# Side Chain by Side Chain: A Minibinder Against a GreA/GreB Domain

The target is a Burkholderiales protein containing a transcription elongation factor GreA/GreB C-terminal domain, and the binder is an 89-residue helical miniprotein. Every structure and binding outcome here comes from prediction, not measurement.

Target sequence: MNKQASLDRVFSELDHARLFKLSDAHVAPDGSLPPLFDLLDEGGVIPPRQIPPDVVTMHSRVLVTDEQGEQREITLCYPHEADLAAGKYSVLSPIGTALLGMRARSSTQYRTPNGKTVLLRIDAIRFQPEAWGNYLL

Starting design: MSVDEEIVEKFRKFAEKYGNKLSSSFLDDIYDQIFYYIKFAMGFSEEEVYKIADKMYEEYKDEISSPEGYAKFLLKILEEALEIKKRRR

Structure prediction before any mutation:
């Protein structure tokens, strides 16, 4: 059983509002919703000034390790900000959705388009806008 | 240049310069990012994205065994989707 099946994801009120609107605005032509849509109802929502510094928020830079032991840095971003070479990944993707609202020093998983389940360890949050006083980013 | 065009161009330059240095784990992750970007940001159905990916796979399958070839394959998926989106206007 995935420990995260009882997830205590935490979203800032600002991220929650923006991402709910974003998910609703990005319905695919086949009627499918981004995976993020369902997850936004499953977590706690708190004011940005109260977000713990170990929670992954929008524009957080996160250090992760995969099952092969490969470590990399991922920045969560909105779709228009994506820069695959710079590790700026859209929150609408499975990995971005899997990270949002999770805590550092925890694990998460996501399914790829090919049906593969990928396990990730969240090693650290290298940057969280809220921890640096930017509650509006 | 559109946001989509900028994203494609940035990846093109990166893949051409550094494609042979990318791990398989990173390349798989890029595939996931490209898939969902095309579906939800560019506005394709899942079936359409798979068709594009299958087409590019058939064209580049002899190259995919190397990291550089895999990166090129991923670039072509993104480029093909952009081209199709441009024609739909």
């Amino acid at each position: 059983m995935n420990k995260q099946a009882s997830l205590d994801r935490v979203f800032s009120e600002l991220d929650h509002a923006r991402l709910f609107k974003l998910s609703d605005a990005h319905v695919a032509p086949d009627g499918s919703l981004p995976p993020l849509f369902d997850l936004l109802d499953e977590g706690g929502v708190i004011p940005p000034r109260q977000i713990p510094p170990d929670v992954v928020t929008m524009h957080s830079r996160v250090l992760v390790t995969d099952e092969q032991g490969e470590q990399r840095e991922i920045t969560l971003c909105y779709p228009h900000e994506a820069d695959l070479a710079a590790g700026k990944y859209s929150v609408l993707s499975p990995i971005g959705t899997a990270l949002l609202g999770m805590r550092a020093r925890s694990s998460t998983q996501y399914r790829t388009p090919n049906g593969k389940t990928v396990l990730l360890r969240i090693d650290a949050i290298r940057f969280q806008p809220e921890a640096w006083g930017n509650y509006l980013l | 240049m559109s946001v989509d065009e900028e994203i494609v161009e940035k990846f093109r330059k990166f893949a051409e310069k550094y494609g042979n240095k990318l791990s398989s784990s990173f390349l798989d992750d890029i595939y996931d990012q490209i898939f969902y970007y095309i579906k939800f940001a560019m506005g394709f159905s899942e079936e359409e994205v798979y068709k594009i990916a299958d087409k590019m796979y058939e064209e580049y399958k002899d190259e995919i065994s190397s990291p550089e070839g895999y990166a090129k394959f991923l670039l072509k998926i993104l480029e093909e989707a952009l081209e199709i989106k441009k024609r739909r206007r």

The binder's first helix lays Val3, Ile7, Phe11 and Phe14 along target His80, Ala82, Leu84 and Ala85. On its second helix, Asp29 forms a salt bridge with target Arg72, Gln33 supplies hydrogen bonds, and Tyr36 and Phe40 rest on proline-rich surfaces.

Each mutant is built on the parent sequence, meaning the best design so far.

## Tyr31Phe and Gln33Asp

Tyr31 touches target Pro113. Gln33 lies against target Leu84 and Tyr89 and hydrogen-bonds to Ser93 and the Ser90 backbone.

Predicted target engagement is reduced relative to the parent sequence, and no reliable pose emerges. Aspartate may be too short to reach the serines, though the lost tyrosine hydroxyl could also matter.

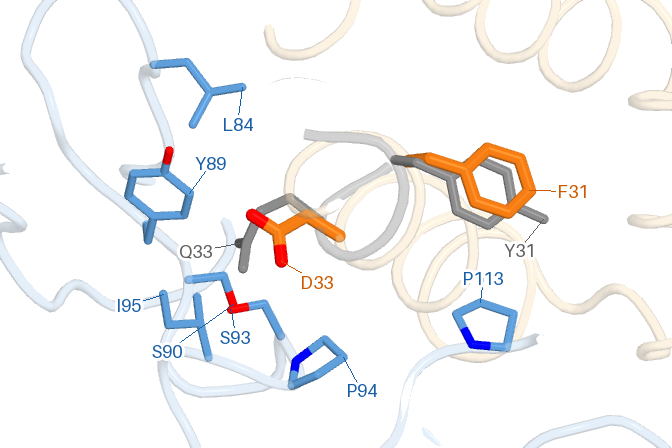
Gln33Asp and Tyr31Phe near target Ser90, Ser93 and Pro113, with old side chains gray, new ones orange and target residues blue. These views use one predicted model apiece and draw its polar contacts as dashes; the text counts only contacts that most of the models share.

## Ser45Thr

Ser45 sits in a binder loop against target Asp30.

The computed outcome is no real change in binding, so the parent sequence stays. Threonine adds contact with target Pro29, while binder Glu46 loses both a backbone hydrogen bond and a like-charge approach to Asp30. These effects may cancel.

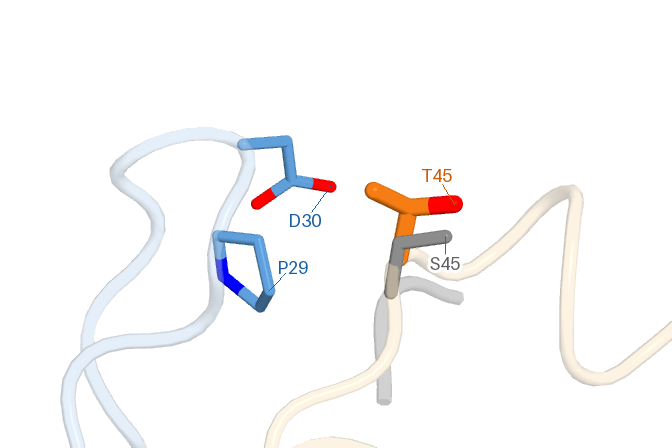
Ser45Thr beside target Pro29 and Asp30.

## Tyr36Ala

Tyr36 spans target Pro35, Ser93, Pro94 and Pro113.

The model suggests that Tyr36Ala leaves affinity lower than before, with the binder's placement uncertain. Aromatic rings stack well against prolines, and a methyl group probably cannot replace that surface.

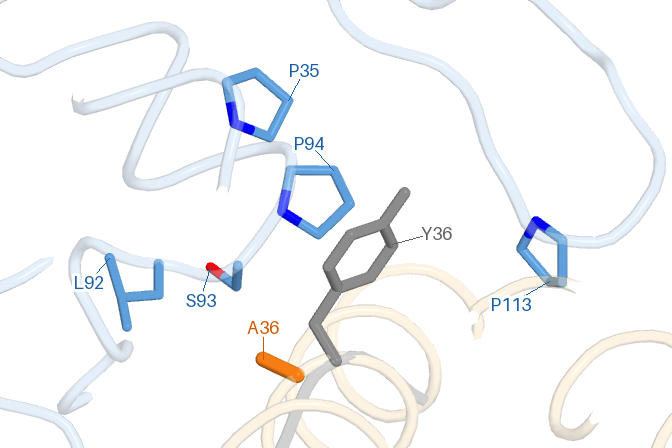
Tyr36Ala among target Pro35, Pro94 and Pro113.

## Lys10Ala and Phe40Val

Lys10, on the first helix, grazes target Asp83. Phe40 nestles among target His26, Ala28, Leu33, Pro34 and Pro35.

When it comes to this pair, predicted binding gets worse, and the complex has no dependable pose. Losing the well-packed ring is the likelier cause, although neither substitution is tested alone.

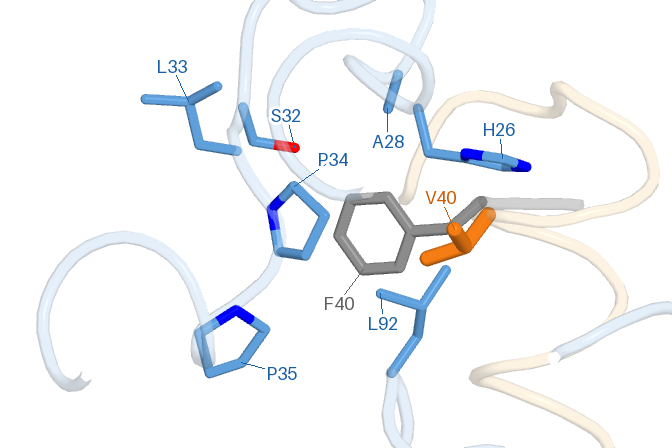
Phe40Val overlaid on the parent pose, near target His26, Leu33 and Pro35.

## Lys10Arg and Ser45Thr

Lys10 only skims target Asp83, and Ser45 meets target Asp30.

Think of this pair as a predicted upgrade to binding; both substitutions carry forward. Arg10 hydrogen-bonds to the target backbone at His80 and Ala82 and leans on Asp83, while Thr45 touches target Pro29. Because Ser45Thr alone is neutral, arginine probably supplies the gain, its branched tip offering several hydrogen-bond donors.

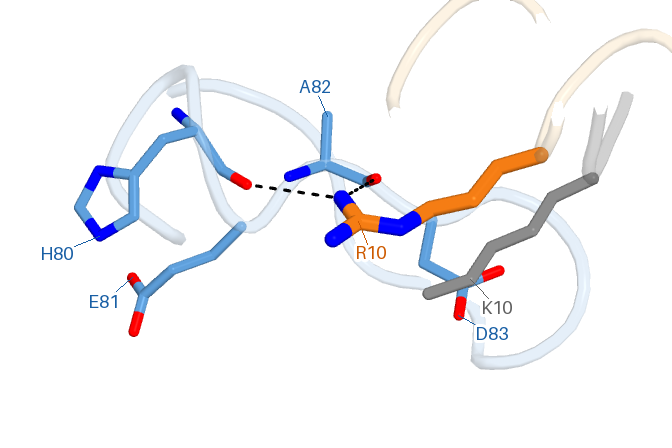
Lys10Arg beside target His80, Ala82 and Asp83.

## Phe35Asp and Phe44Tyr

Phe35, on the second helix, rests on target Pro113. The binder's loop residue Phe44 brushes target Ala28 and Pro29.

Modelled engagement is sharply reduced, with no convincing pose. A carboxylate would be a poor partner for a nonpolar proline ring, but the added hydroxyl may share the blame.

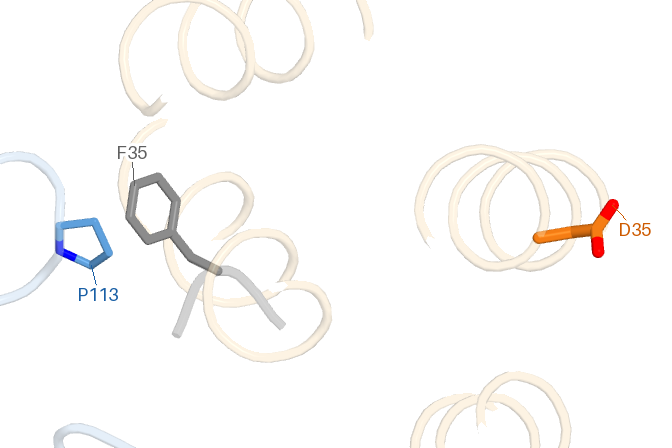
Phe35Asp overlaid on the parent pose, next to target Pro113.

## Phe14Asn, Phe26Leu and Phe40Arg

Phe14 covers target Leu84 and Ala85, Phe26 contacts target Arg72, and Phe40 fills the target's His26–Pro35 patch.

The predicted outcome is a large loss of binding, and the binder cannot be placed reliably. Putting polar groups on two largely nonpolar surfaces is a plausible cause.

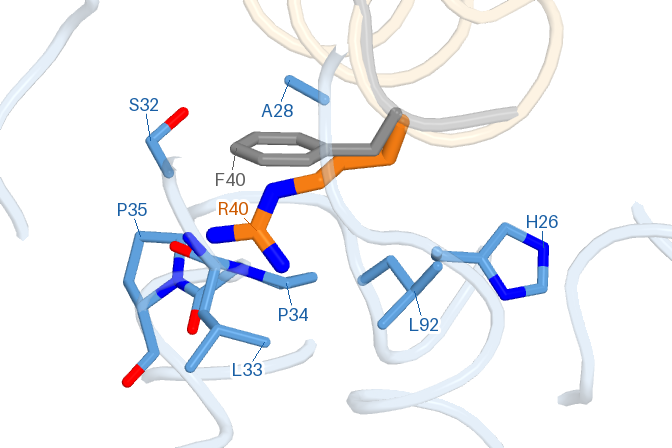
Phe40Arg overlaid on the parent pose, among target His26, Leu33 and Pro35.

## Ala41Val

Ala41, late in the second helix, only just reaches target His26.

The model suggests that Ala41Val leaves affinity much higher than before, and it joins the parent sequence. Valine presses against target His26 and Pro79, apparently filling spare room. Elsewhere, binder Tyr36 gains contact with target Leu92, and Gln33 recovers a hydrogen bond to target Ser93 that the previous parent lacks.

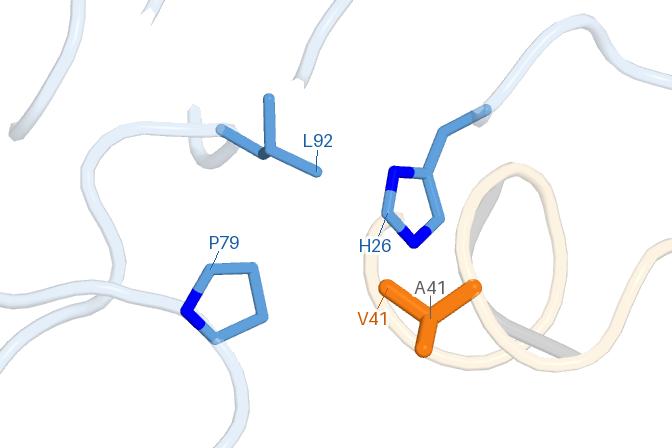
Ala41Val with target His26, Pro79 and Leu92.

## Glu6Lys, Gln33Glu and Pro67Ser

Glu6 and Pro67, on the first and fourth helices, make no lasting target contact. Gln33 touches target Tyr89 and bonds to Ser90 and Ser93.

With this trio, predicted binding gets much worse. Glu33 keeps those bonds, but Arg10 loses its bond to target His80, and Phe14 and Tyr36 lose target Leu84 and Leu92, respectively. Contacts at the substituted sites do not explain the drop, so the effect may be indirect.

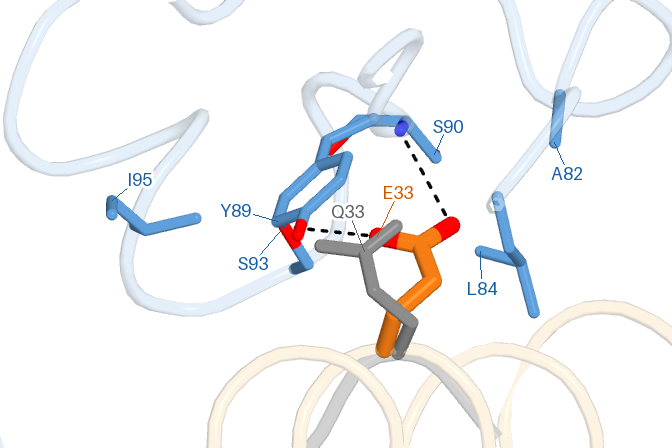
Gln33Glu near target Leu84, Tyr89, Ser90 and Ser93.

## Phe26Arg and Gln33Glu

Phe26, on the second helix, now lightly brushes target Arg72, Leu84 and Tyr89. Gln33 bonds to target Ser90 and Ser93.

Think of this pair as neutral for predicted binding; neither substitution is kept. Glu33 preserves the bonds, while Arg26 meets target Arg72, where repulsion may offset the added contact.

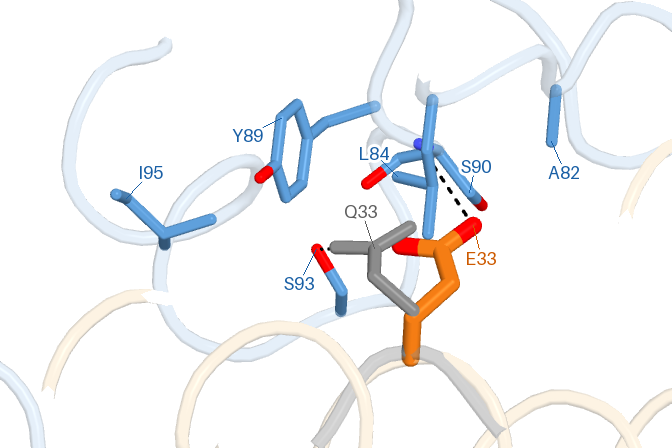
Gln33Glu facing target Tyr89, Ser90 and Ser93.

## Ser23Lys, Phe40Val and Phe44Val

Ser23, in a binder loop, hydrogen-bonds to target Glu70. Phe40 occupies the target's His26–Pro35 patch, and Phe44 skirts its edge.

Computed engagement is greatly reduced. Lys23 hardly reaches Glu70, Val40 retains only His26, and Val44 has no stable partner. This second setback involving Phe40Val suggests that valine is too small for the patch.

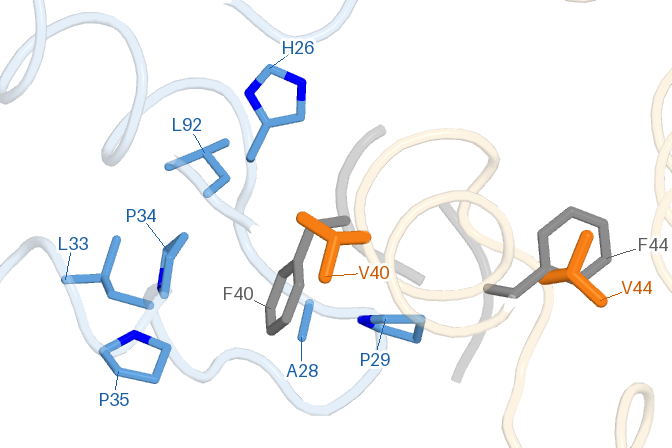
Phe40Val and Phe44Val near target His26, Ala28, Pro29 and Pro35.

## Phe26Gln, Gln33Glu and Ile34Val

Phe26 has only glancing contacts, Gln33 bonds to target Ser90 and Ser93, and neighboring Ile34 no longer touches the target consistently.

The predicted outcome is a gain in binding, and all three carry forward. Glu33 keeps its bonds and fits more closely against both serines, Gln26 grazes target Arg72, and Val34 remains uninvolved. Binder Tyr18, Asp28 and Asp29 gain packing with target Ala85, Pro113 and Tyr110, respectively, as some other contacts lapse. The helices may be settling differently, but no single substitution can take the credit.

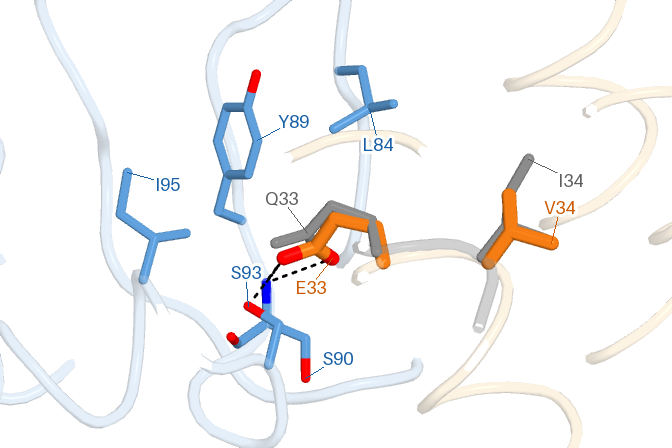
Gln33Glu and Ile34Val near target Tyr89, Ser90 and Ser93.

## Glu33Asp, Phe40Tyr and Thr45Ser

Glu33 holds target Ser90 and Ser93, Phe40 sits in its patch, and Thr45 touches target Pro29 and Asp30.

The model suggests that these substitutions leave affinity far lower. Asp33 loses the serine hydrogen bonds, Tyr40 keeps the ring's contacts, and Ser45 scarcely meets Pro29. Shorter reach at position 33 is a likely contributor, perhaps alongside a poorly accommodated tyrosine hydroxyl.

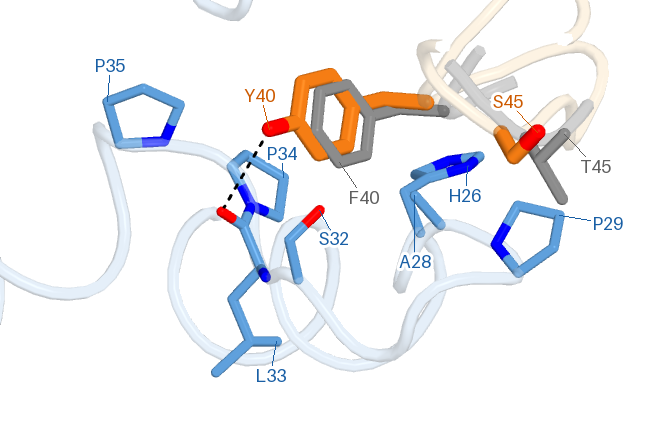
Phe40Tyr and Thr45Ser near target His26, Pro29 and Pro35.

## Ile7Glu and Tyr31Phe

Ile7 lies against target His80 and Ala82, and Tyr31 against target Pro113.

For this pair, predicted binding gets much worse. Phe31 still touches Pro113, but Glu7 loses His80. Placing a charge at a hydrophobic contact probably costs more than a new salt bridge between binder Asp28 and target Lys116 returns, though Tyr31Phe cannot be cleared.

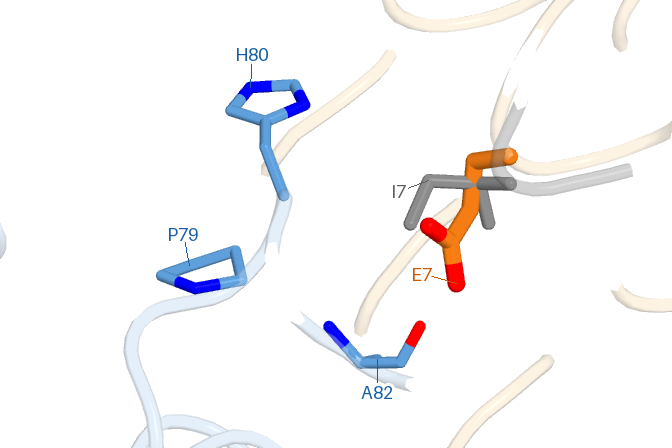
Ile7Glu beside target Pro79, His80 and Ala82.

## Phe14Leu, Gln26Gly and Glu33Gln

Phe14 covers target Leu84 and Ala85, Gln26 grazes target Arg72, and Glu33 bonds to target Ser90 and Ser93.

Think of this trio as a major downgrade to predicted binding, with no trustworthy pose. Glutamine serves at position 33 in earlier parents, so suspicion falls more on the lost ring and on glycine, which tends to loosen helices.

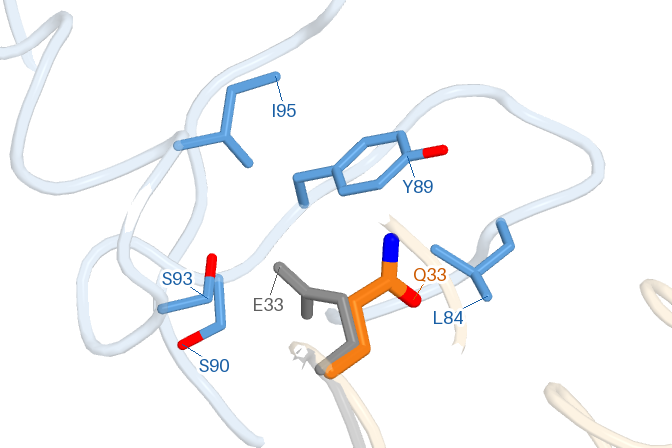
Glu33Gln overlaid on the parent pose, near target Tyr89, Ser90 and Ser93.

## Phe40Trp

Phe40 contacts target His26, Ala28, Leu33, Pro34 and Pro35.

Predicted engagement is strongly reduced. Tryptophan keeps those partners and adds target Ser32, but binder Tyr18 and Asp28 lose their packing, and Asp29 loses a hydrogen bond to target Tyr110. Other contacts appear along the second helix, suggesting that the bulkier ring shifts the binder into a poorer fit.

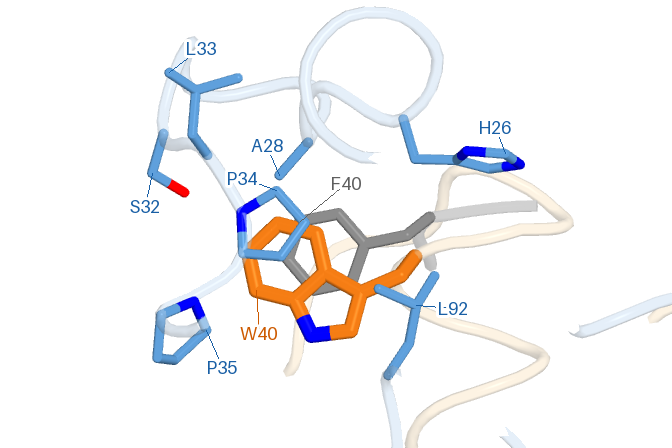
Phe40Trp among target His26, Ser32, Leu33 and Pro35.

## What this target wants

The best design combines Lys10Arg, Phe26Gln, Gln33Glu, Ile34Val, Ala41Val and Ser45Thr. Its interface is modelled with confidence, and it is predicted to bind far better than the starting design.

Final sequence: MSVDEEIVERFRKFAEKYGNKLSSSQLDDIYDEVFYYIKFVMGFTEEEVYKIADKMYEEYKDEISSPEGYAKFLLKILEEALEIKKRRR

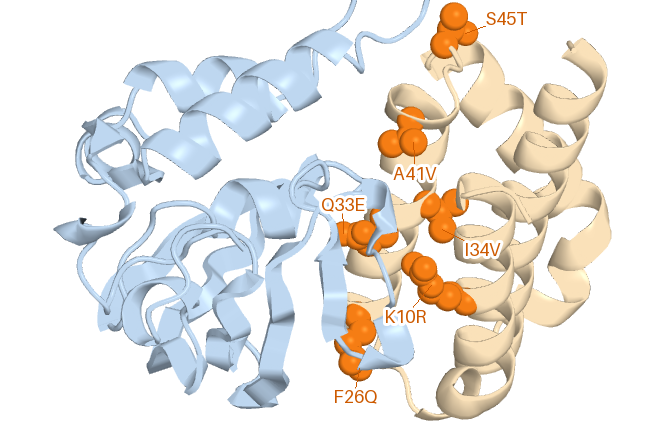
The final complex, with the target pale blue, the binder pale orange and substituted side chains as orange spheres.

The predictions favor a second helix with carefully sized side chains: Tyr36 against the target's prolines, Phe40 in its His26–Pro35 patch, and Val41 against its His26 and Pro79. Binder position 33 appears to need the reach of glutamate or glutamine to bond with target Ser90 and Ser93, while Asp29 pairs with target Arg72. On the first helix, the favored design keeps Ile7, Phe11 and Phe14 hydrophobic and uses Arg10 to grip the target backbone.

The predictions argue most directly against alanine at binder position 36 and tryptophan at 40. Combined mutants also caution against valine, arginine or tyrosine at 40, aspartate at 33, acidic residues at 7 or 35, removing the ring at 14, and glycine at 26.